Target, an archaeal BFN domain-containing protein: MPDELPDTDEEYVLAKISYVGFADPRGQEGIVKLKTFEGKEFPMRAFSGEVARHILRFRDGDKNTIPTIYNLVEEIAVIQDLLLMEVRVYQSGSVLRANLYFKSRKENLVLRNYRASDSIALAAYYDVPIKVRKKLFEEAIQQ

Starting antibody Fv, with each chain numbered sequentially: VH: QVQLVQSGAEVKKPGSSVKVSCKVSGGSFSLSIINWVRQAPGQGLEWMGRILPIDDSTNYAQKFQGRVTITADESTSTAYMELSSLRSEDTAVYYCARGRPPRNVPIWGQGTMVTVSS VL: DIQMTQSPSSLSASVGDRVTITCQASQDIRSRLNWYQHKPGKAPNLLISDANKLQTGVPSRFSGSGSGTHFTFTISSLQPEDIATYYCQHNYNFLSMTFGQGTKLEIK

Predicted complex (target, then binder):
Amino acid sequence: MPDELPDTDEEYVLAKISYVGFADPRGQEGIVKLKTFEGKEFPMRAFSGEVARHILRFRDGDKNTIPTIYNLVEEIAVIQDLLLMEVRVYQSGSVLRANLYFKSRKENLVLRNYRASDSIALAAYYDVPIKVRKKLFEEAIQQ
Amino acid sequence: QVQLVQSGAEVKKPGSSVKVSCKVSGGSFSLSIINWVRQAPGQGLEWMGRILPIDDSTNYAQKFQGRVTITADESTSTAYMELSSLRSEDTAVYYCARGRPPRNVPIWGQGTMVTVSS
Amino acid sequence: DIQMTQSPSSLSASVGDRVTITCQASQDIRSRLNWYQHKPGKAPNLLISDANKLQTGVPSRFSGSGSGTHFTFTISSLQPEDIATYYCQHNYNFLSMTFGQGTKLEIK
Repeated sequence: MPDELPDTDEEYVLAKISYVGFADPRGQEGIVKLKTFEGKEFPMRAFSGEVARHILRFRDGDKNTIPTIYNLVEEIAVIQDLLLMEVRVYQSGSVLRANLYFKSRKENLVLRNYRASDSIALAAYYDVPIKVRKKLFEEAIQQ
Repeated sequence: QVQLVQSGAEVKKPGSSVKVSCKVSGGSFSLSIINWVRQAPGQGLEWMGRILPIDDSTNYAQKFQGRVTITADESTSTAYMELSSLRSEDTAVYYCARGRPPRNVPIWGQGTMVTVSS
Repeated sequence: DIQMTQSPSSLSASVGDRVTITCQASQDIRSRLNWYQHKPGKAPNLLISDANKLQTGVPSRFSGSGSGTHFTFTISSLQPEDIATYYCQHNYNFLSMTFGQGTKLEIK
């Protein structure tokens, strides 16, 4: 990949989830919009509506009604003494990926190249910052 | 259940230091976020700083930068807040508060009265 | 740094009255705002998390609303035991706690 992921914080900007919803009446495809403090916005589509539903309920504070894979990630992280600190979203080819940043007793751990949708849902579950590579907003602004 | 027990009240002279302890029981200490908050008489609640015991990383409010040191001892599950160069306006009740993501509802210690007087 | 501004700074009301306290953030903090009750000699008591989530054991007369930069805390029917100072607090990046200046509530 010509844009191999840089691991520096300087290439990322803090974003928030400004919108969560569905692309279709049955809720089969999700939509998430990420927005910077400065107002730049990046839409994300082409992911499961089930993930969008998880993001919605986590934002509403519902994290424990029925345990899901996100609760399992927390349980494993607790067993391994890992603390999720942030999620960083970037583009790899035609798809959005994310890296997960954990603190640990030994050294910081970065788990790489996950689906952006799942990673954003995990960030909403943990209530941790989402950062987006600045290059994603350059294309959104010009289009 | 998680409980936070703080050290007892202290009387200090101006220019000295105070070190308040906060023992955490009943939960993971390493994955905690331990915050320190104070309230001077007639004033509001004021955040001083926090520590992540997992790697001892700290963040301090700018007002206290250079005077506050927050530390953690995993072997005793105890956090400490040390405030140096005490002044009379540092007379306050000092609280520790513990959260653990993703559950960010904090549990508070009982408070420690620190009185700074000549 | 995100500043929190509460209004009013003090308030006097009668038992049974509806009480409203507001909090404004200098930046958009989504729903990352908590409401605390603080009585002399006791630790701060969290009443409402995430703008509108009532904590377990907190009476239903307490409520909160808002998102973004403007938040409201309401006591629907003031009781004598509600005398306290009330604070809004945010932790948008979860690594800090920033409090508003507080609202002192008195019964009269």

The site on the target combined a hydrophobic patch (Val78, Leu82, Leu83, Met85) with charged borders and a helical tyrosine pair, Tyr125 and Tyr126. At the outset, the heavy chain covered much of the patch and reached target Glu74, Lys103 and Arg105, while the light chain met target Lys16, Asp60 and Asp127. All structures and binding outcomes here were computed, not measured. Each trial was compared with the reference, the best design up to that point, initially the starting Fv.

In trial 1, heavy-chain I54H sharply decreased predicted affinity. Ile54, in CDR-H2, had packed against target Asp81, Lys103, Ser104 and Arg105. The variant could not be placed reliably on the target, so its contacts were unknown, but a flat, polar ring may have been a poor substitute for a branched aliphatic group. Ile54 stayed.

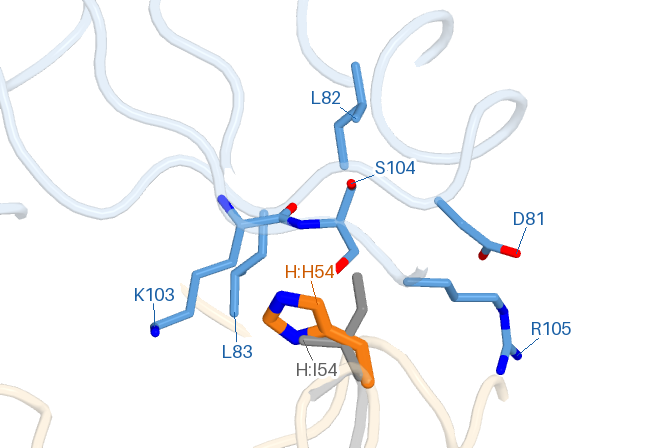
Heavy-chain I54H laid onto the earlier pose near target Asp81, Leu83, Lys103 and Arg105, with the old side chain gray, the new one orange and target residues blue. Throughout, dashed lines are the polar contacts of just the one model drawn; a bond that most other predictions lack is treated as absent in the text.

Engineered into the reference in trial 2, light-chain Q27F preserved predicted binding. Both glutamine and phenylalanine at this CDR-L1 position rested against target Phe37. Offering that residue an aromatic partner brought no evident benefit, which suggested a peripheral contact, and the reference was unchanged.

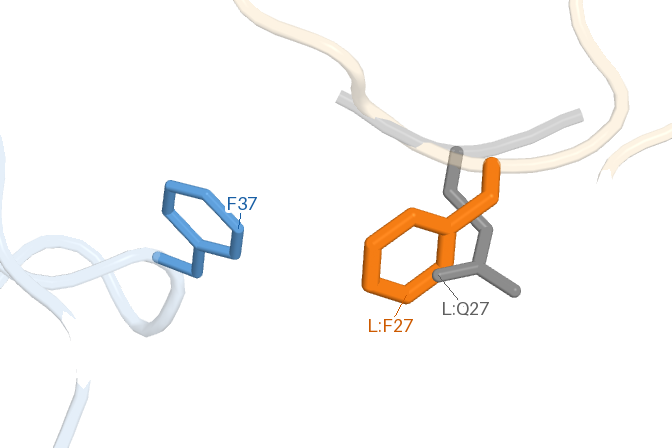
Light-chain Q27F beside target Phe37, with the old binder laid onto the new pose.

The trial 3 variant, heavy-chain S30R + R100P + light-chain F94Y, was predicted to bind far worse and was dropped. In the reference, heavy-chain Ser30 hydrogen-bonded to target Asp81, heavy-chain Arg100 formed a salt bridge with target Glu74, and light-chain Phe94 lay against target Met85, Val128 and Pro129. No dependable pose emerged. Proline could not have kept the salt bridge and might have distorted CDR-H3, but no single substitution could be blamed.

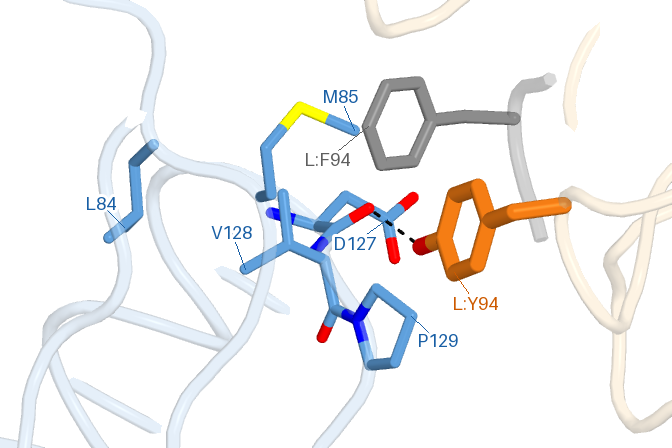
Light-chain F94Y near target Leu84, Met85, Val128 and Pro129.

Once light-chain F94L was made in trial 4, the modelled grip was about as tight as the reference's. Leucine at this CDR-L3 position made no consistent contact, giving up the phenylalanine's packing on target Met85, Val128 and Pro129. That packing apparently contributed little in this pose. The substitution was not carried forward.

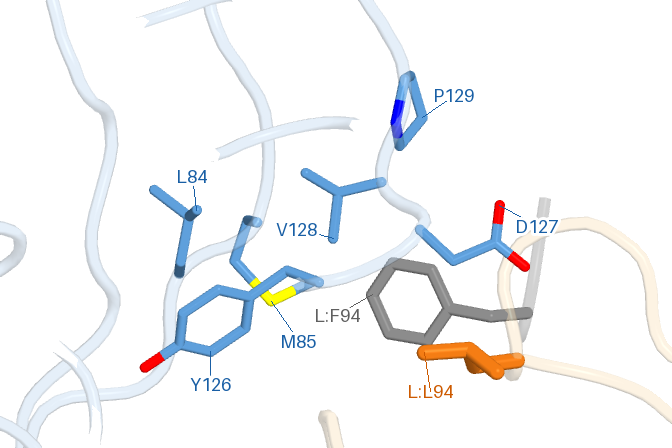
Light-chain F94L near target Met85, Asp127, Val128 and Pro129.

Under light-chain R32P, in trial 5, the predicted interface became stronger. Arg32 in CDR-L1 had formed a salt bridge with target Asp127, whereas proline had no stable partner. Elsewhere, heavy-chain Asn104 gained hydrogen bonds to the backbone of target Tyr126 and Asp127, and light-chain Phe94 exchanged target Val128 for Leu14, while CDR-H2 lost some packing on target Met85 and Lys103. The benefit was probably indirect, perhaps from letting CDR-H3 settle against the target backbone. This design became the reference.

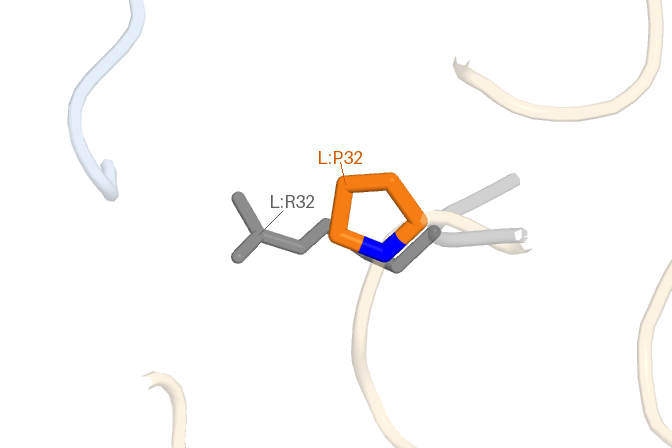
Light-chain R32P, with the old binder laid onto the new pose and no target residue close enough to be drawn.

Trial 6, light-chain K53E, probably made a much worse binder. Lys53 in CDR-L2 had sat near the like-charged target Arg59, so reversing its charge looked reasonable. In the model, however, the binder shifted and the glutamate paired with target Lys16. Heavy-chain Asn104 lost its bonds to the target backbone, and heavy-chain Leu31 left target Leu82. The new salt bridge apparently did not repay those losses, and Lys53 was retained.

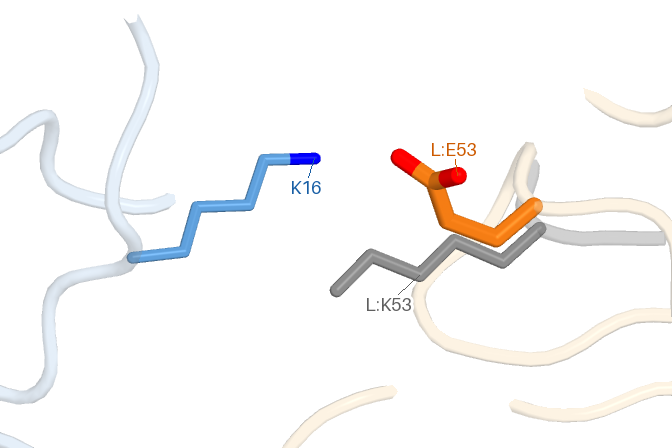
Light-chain K53E beside target Lys16, with the old binder laid onto the new pose.

Following heavy-chain S30G + L31F + light-chain S31G in trial 7, predicted affinity fell steeply. In CDR-H1, Gly30 lost serine's hydrogen bond to target Asp81, and Phe31 kept target Val78, Asp81 and Leu82 but no longer reached Leu83. Light-chain position 31 only grazed target Phe37 either way. The pose moved, and heavy-chain Asn104 again lost its bonds to the target backbone. A poorer fit of CDR-H1 to the hydrophobic patch was a plausible cause, though not isolated. The set was discarded.

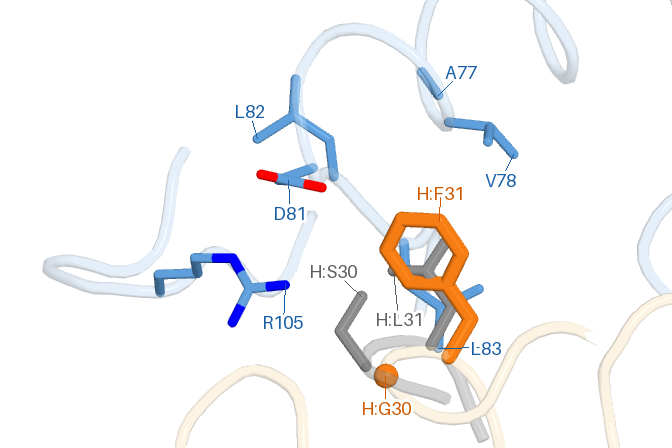
Heavy-chain S30G + L31F near target Val78, Asp81, Leu82 and Leu83.

Introduced in trial 8, light-chain Y92E + N93G + F94Y tightened predicted binding. Tyr92 and Asn93 in CDR-L3 had made no lasting contacts. Now Glu92 formed a salt bridge with target Lys16, and the backbone of Gly93 hydrogen-bonded to target Asp127, possibly helped by glycine's flexibility. Tyr94 left the phenylalanine's place by target Leu14 and Pro129 to pack on Leu83, Met85 and Val128 and hydrogen-bond to the Leu84 backbone. Such an arrangement suited a ring with a polar tip.

The pose shifted too, bringing heavy-chain Ile54 onto target Leu83 and away from Asp81. F94Y had also been part of trial 3, so credit belonged to this combination, which became the reference.

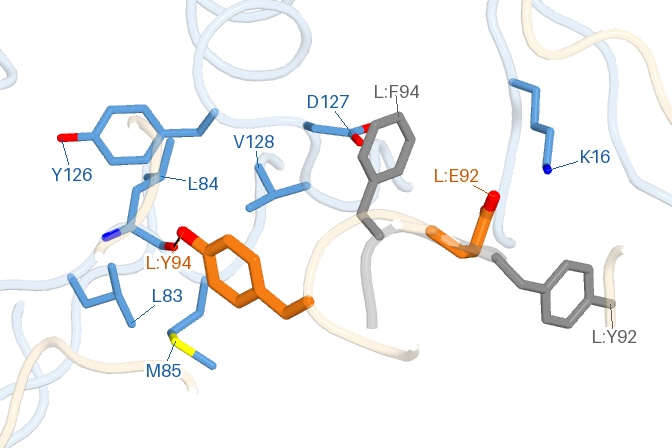
Light-chain Y92E + F94Y near target Lys16, Leu83, Leu84, Met85 and Val128, with the old binder laid onto the new pose.

The trial 9 variant, heavy-chain P102D + light-chain D50A + Y94P, was expected to bind far more weakly and was set aside. Heavy-chain Pro102 had packed on target Glu74, Tyr125 and Tyr126, light-chain Asp50 on target Gly61, and light-chain Tyr94 on the hydrophobic patch. None of the replacements held a contact. The binder moved, and heavy-chain Arg100 lost its salt bridge with target Glu74. Placing a carboxylate near that glutamate and removing the tyrosine ring could each have hurt.

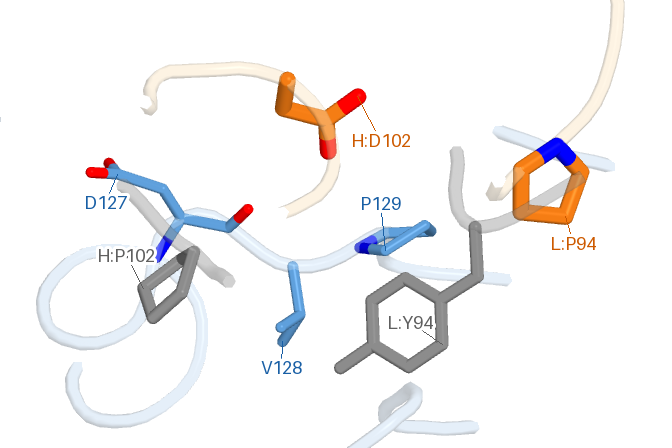
Heavy-chain P102D + light-chain Y94P with target Asp127, Val128 and Pro129, the old binder laid onto the new pose.

With heavy-chain I54E in trial 10, the predicted grip became far looser, and the reference stood. Ile54 had been packing on target Leu83, Lys103 and Ser104, and the variant yielded no trustworthy pose. Although target Lys103 and Arg105 were nearby, the position seemed to need nonpolar packing more than a complementary charge.

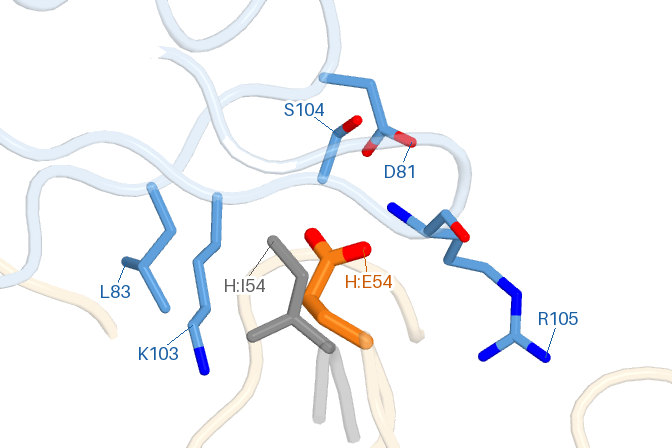
Heavy-chain I54E near target Asp81, Leu83, Lys103 and Arg105.

Under heavy-chain I54W + light-chain P32N + G93N, in trial 11, the computed interface became much weaker. The substitutions affected heavy-chain Ile54's packing, light-chain Pro32's contact with target Arg59 and Asp60 in this reference, and light-chain Gly93's bond to target Asp127. The complex could not be modelled with confidence. Tryptophan may have been too bulky, or asparagine may have disfavored the glycine's backbone shape. None was kept.

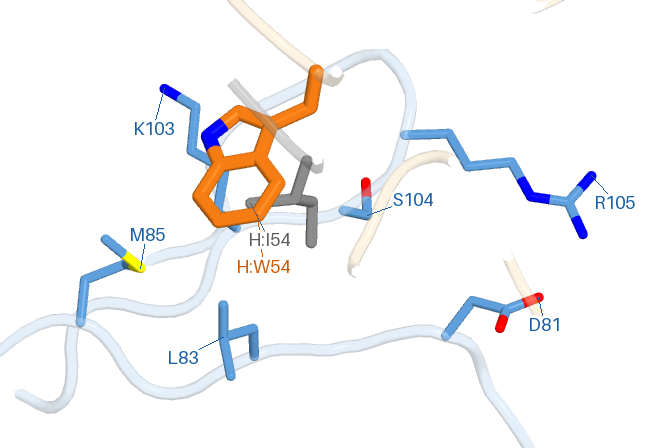
Heavy-chain I54W near target Leu83, Met85, Lys103 and Arg105.

Trial 12, heavy-chain I54A + light-chain R30K + K53R, probably gave a worse binder and was not adopted. Heavy-chain Ala54 kept target Lys103 but lost Leu83 and Ser104. Heavy-chain Leu31 moved from target Val78 toward Lys103 and Ser104, perhaps into the vacated space, and heavy-chain Ser30 lost its bond to target Asp81. Light-chain Lys30 remained near the like-charged target Arg59 without arginine's packing, while light-chain position 53 stayed marginal. Lost nonpolar bulk was a likely contributor.

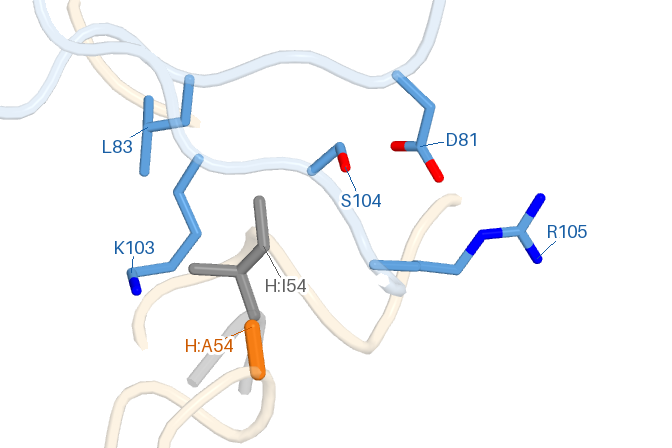
Heavy-chain I54A near target Leu83, Lys103 and Ser104.

After light-chain N91R in trial 13, predicted affinity was maintained. Asn91 in CDR-L3 had only brushed target Asp127. Arginine formed a salt bridge with it but also approached the positive charge of target Lys63, and the attraction and repulsion may have cancelled. The reference kept Asn91.

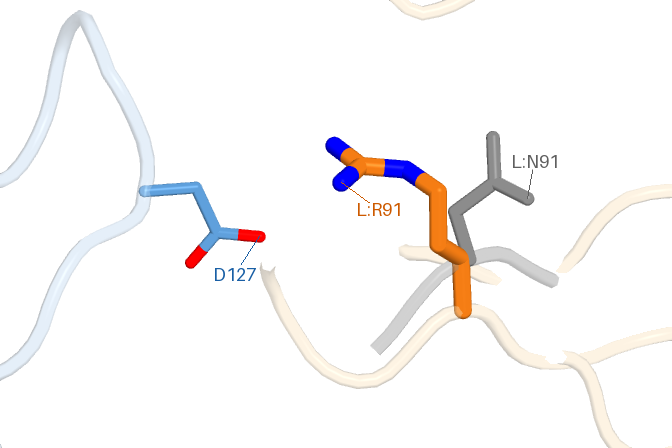
Light-chain N91R beside target Asp127.

Built into the reference in trial 14, heavy-chain S30D + light-chain S31R + P32T strengthened predicted binding. Heavy-chain Asp30 gave up serine's hydrogen bond to target Asp81, kept its packing on target Arg105 and added a salt bridge to it, while heavy-chain framework Glu74 lost its own bridge to that arginine. Light-chain Arg31 packed on target Asp60 as serine had, now with a complementary charge. Light-chain Thr32 touched target Arg59 and Asp60 more lightly than proline. Better charge matching was a plausible explanation, although the contributions were not separated. This became the reference.

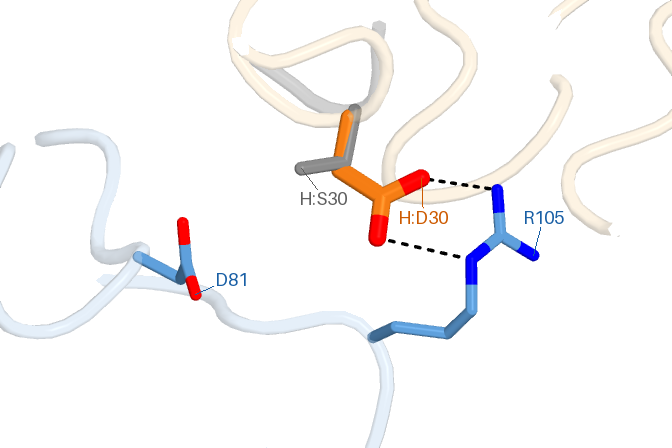
Heavy-chain S30D beside target Asp81 and Arg105.

The trial 15 variant, heavy-chain I54L + R103E + light-chain R31N, bound worse in the prediction and was dropped. Heavy-chain Arg103, in CDR-H3, had hydrogen-bonded to target Asn64 and Tyr125 and formed a salt bridge with target Glu74. Glutamate kept none of these, plausibly because it was repelled. Heavy-chain Leu54 reached target Arg105 but lost Leu83, and light-chain Asn31 traded packing on target Asp60 for a bond to the Arg59 backbone. The charge reversal left the cost of leucine itself unresolved.

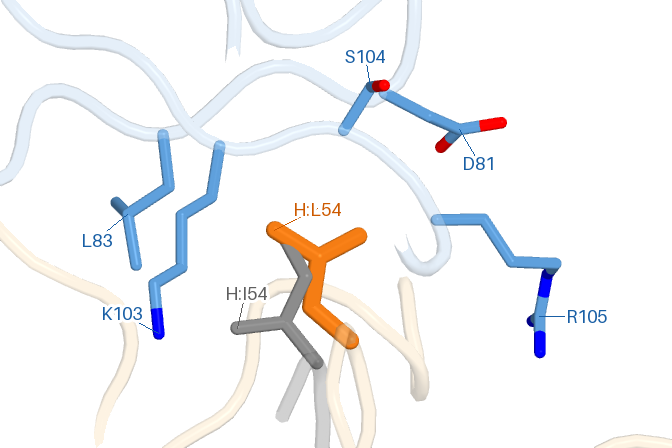
Heavy-chain I54L near target Leu83, Lys103, Ser104 and Arg105.

Once heavy-chain L31T + P102I + N104Q was made in trial 16, the modelled grip was far looser. On that chain, Thr31 lost target Val78 and Leu83, and Ile102 kept proline's packing partners but not its backbone hydrogen bond to target Lys63. Gln104 lost only a glancing contact. Heavy-chain Arg103 also lost its bonds to target Asn64 and Tyr125, suggesting that proline had helped shape CDR-H3. Thinner coverage of the patch may have added to the cost, and the set was rejected.

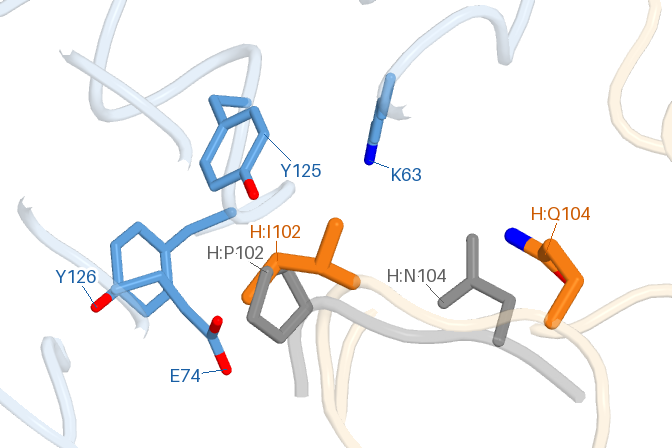
Heavy-chain P102I + N104Q near target Lys63, Glu74, Tyr125 and Tyr126.

Under heavy-chain I54S, in trial 17, the predicted interface became far weaker. Where isoleucine had packed on target Leu83, Lys103 and Ser104, serine only skimmed Lys103 and Lys106. Heavy-chain Asp30 and Glu74 lost their packing on target Arg105, and heavy-chain Pro53 lost its backbone hydrogen bond to it. Ile54 therefore appeared to support its neighbors' contacts as well as its own, and it was retained.

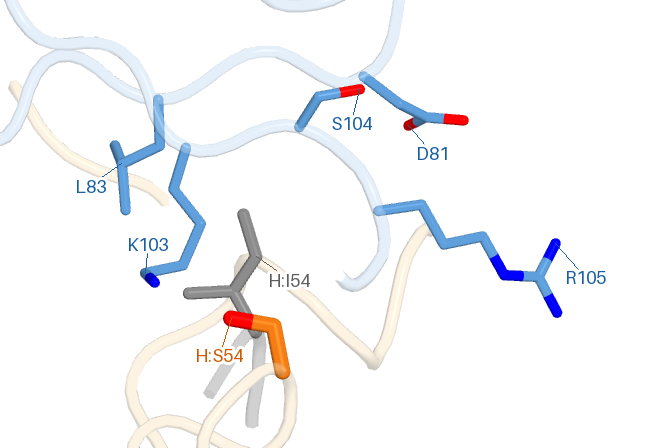
Heavy-chain I54S near target Leu83, Lys103, Ser104 and Arg105.

The best design was the one from trial 14, predicted to bind far better than the start. It carried heavy-chain S30D and light-chain S31R + R32T + Y92E + N93G + F94Y.

Its sequence: VH: QVQLVQSGAEVKKPGSSVKVSCKVSGGSFDLSIINWVRQAPGQGLEWMGRILPIDDSTNYAQKFQGRVTITADESTSTAYMELSSLRSEDTAVYYCARGRPPRNVPIWGQGTMVTVSS VL: DIQMTQSPSSLSASVGDRVTITCQASQDIRRTLNWYQHKPGKAPNLLISDANKLQTGVPSRFSGSGSGTHFTFTISSLQPEDIATYYCQHNEGYLSMTFGQGTKLEIK

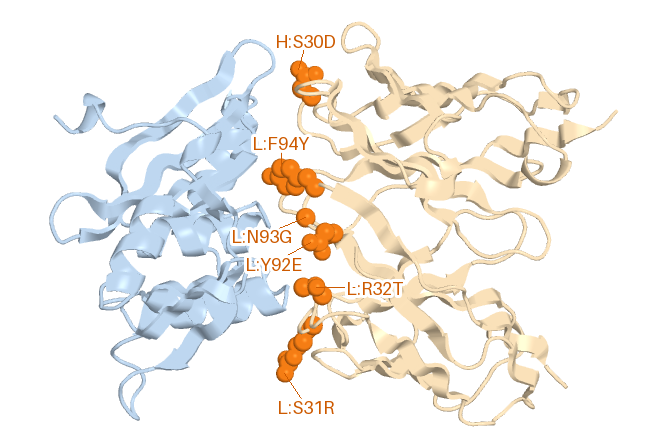
The whole final complex, with the target pale blue, the binder pale orange and side chains that differ from the start as orange spheres.

The predictions favored a binder that covered target Leu83 and its surroundings with closely fitting nonpolar side chains. Heavy-chain Ile54 had the clearest support, since histidine, glutamate and serine each did far worse alone, and combinations containing alanine, leucine or tryptophan also lost ground. Heavy-chain Leu31 and Pro101 and light-chain Tyr94 completed the cover, with the tyrosine also bonding to the target backbone. Beside it, light-chain Gly93 bonded to target Asp127, whereas the salt bridge from light-chain Glu92 did not persist in the final model.

Around that core, the models favored heavy-chain Arg100 and Arg103 facing target Glu74, with heavy-chain Pro102 against the tyrosine pair. They also favored acidic heavy-chain Asp30 and Asp55 facing target Arg105 and Lys103, and basic light-chain residues at 30, 31 and 53 near target Asp60 and Asp62. Much of this rested on combined substitutions or final contacts and was less certain. The changes to avoid, on these predictions, were polar residues at heavy-chain 54, acidic residues at heavy-chain 102 and 103 or light-chain 53, and new salt bridges that came with a nearby like charge or the loss of established contacts.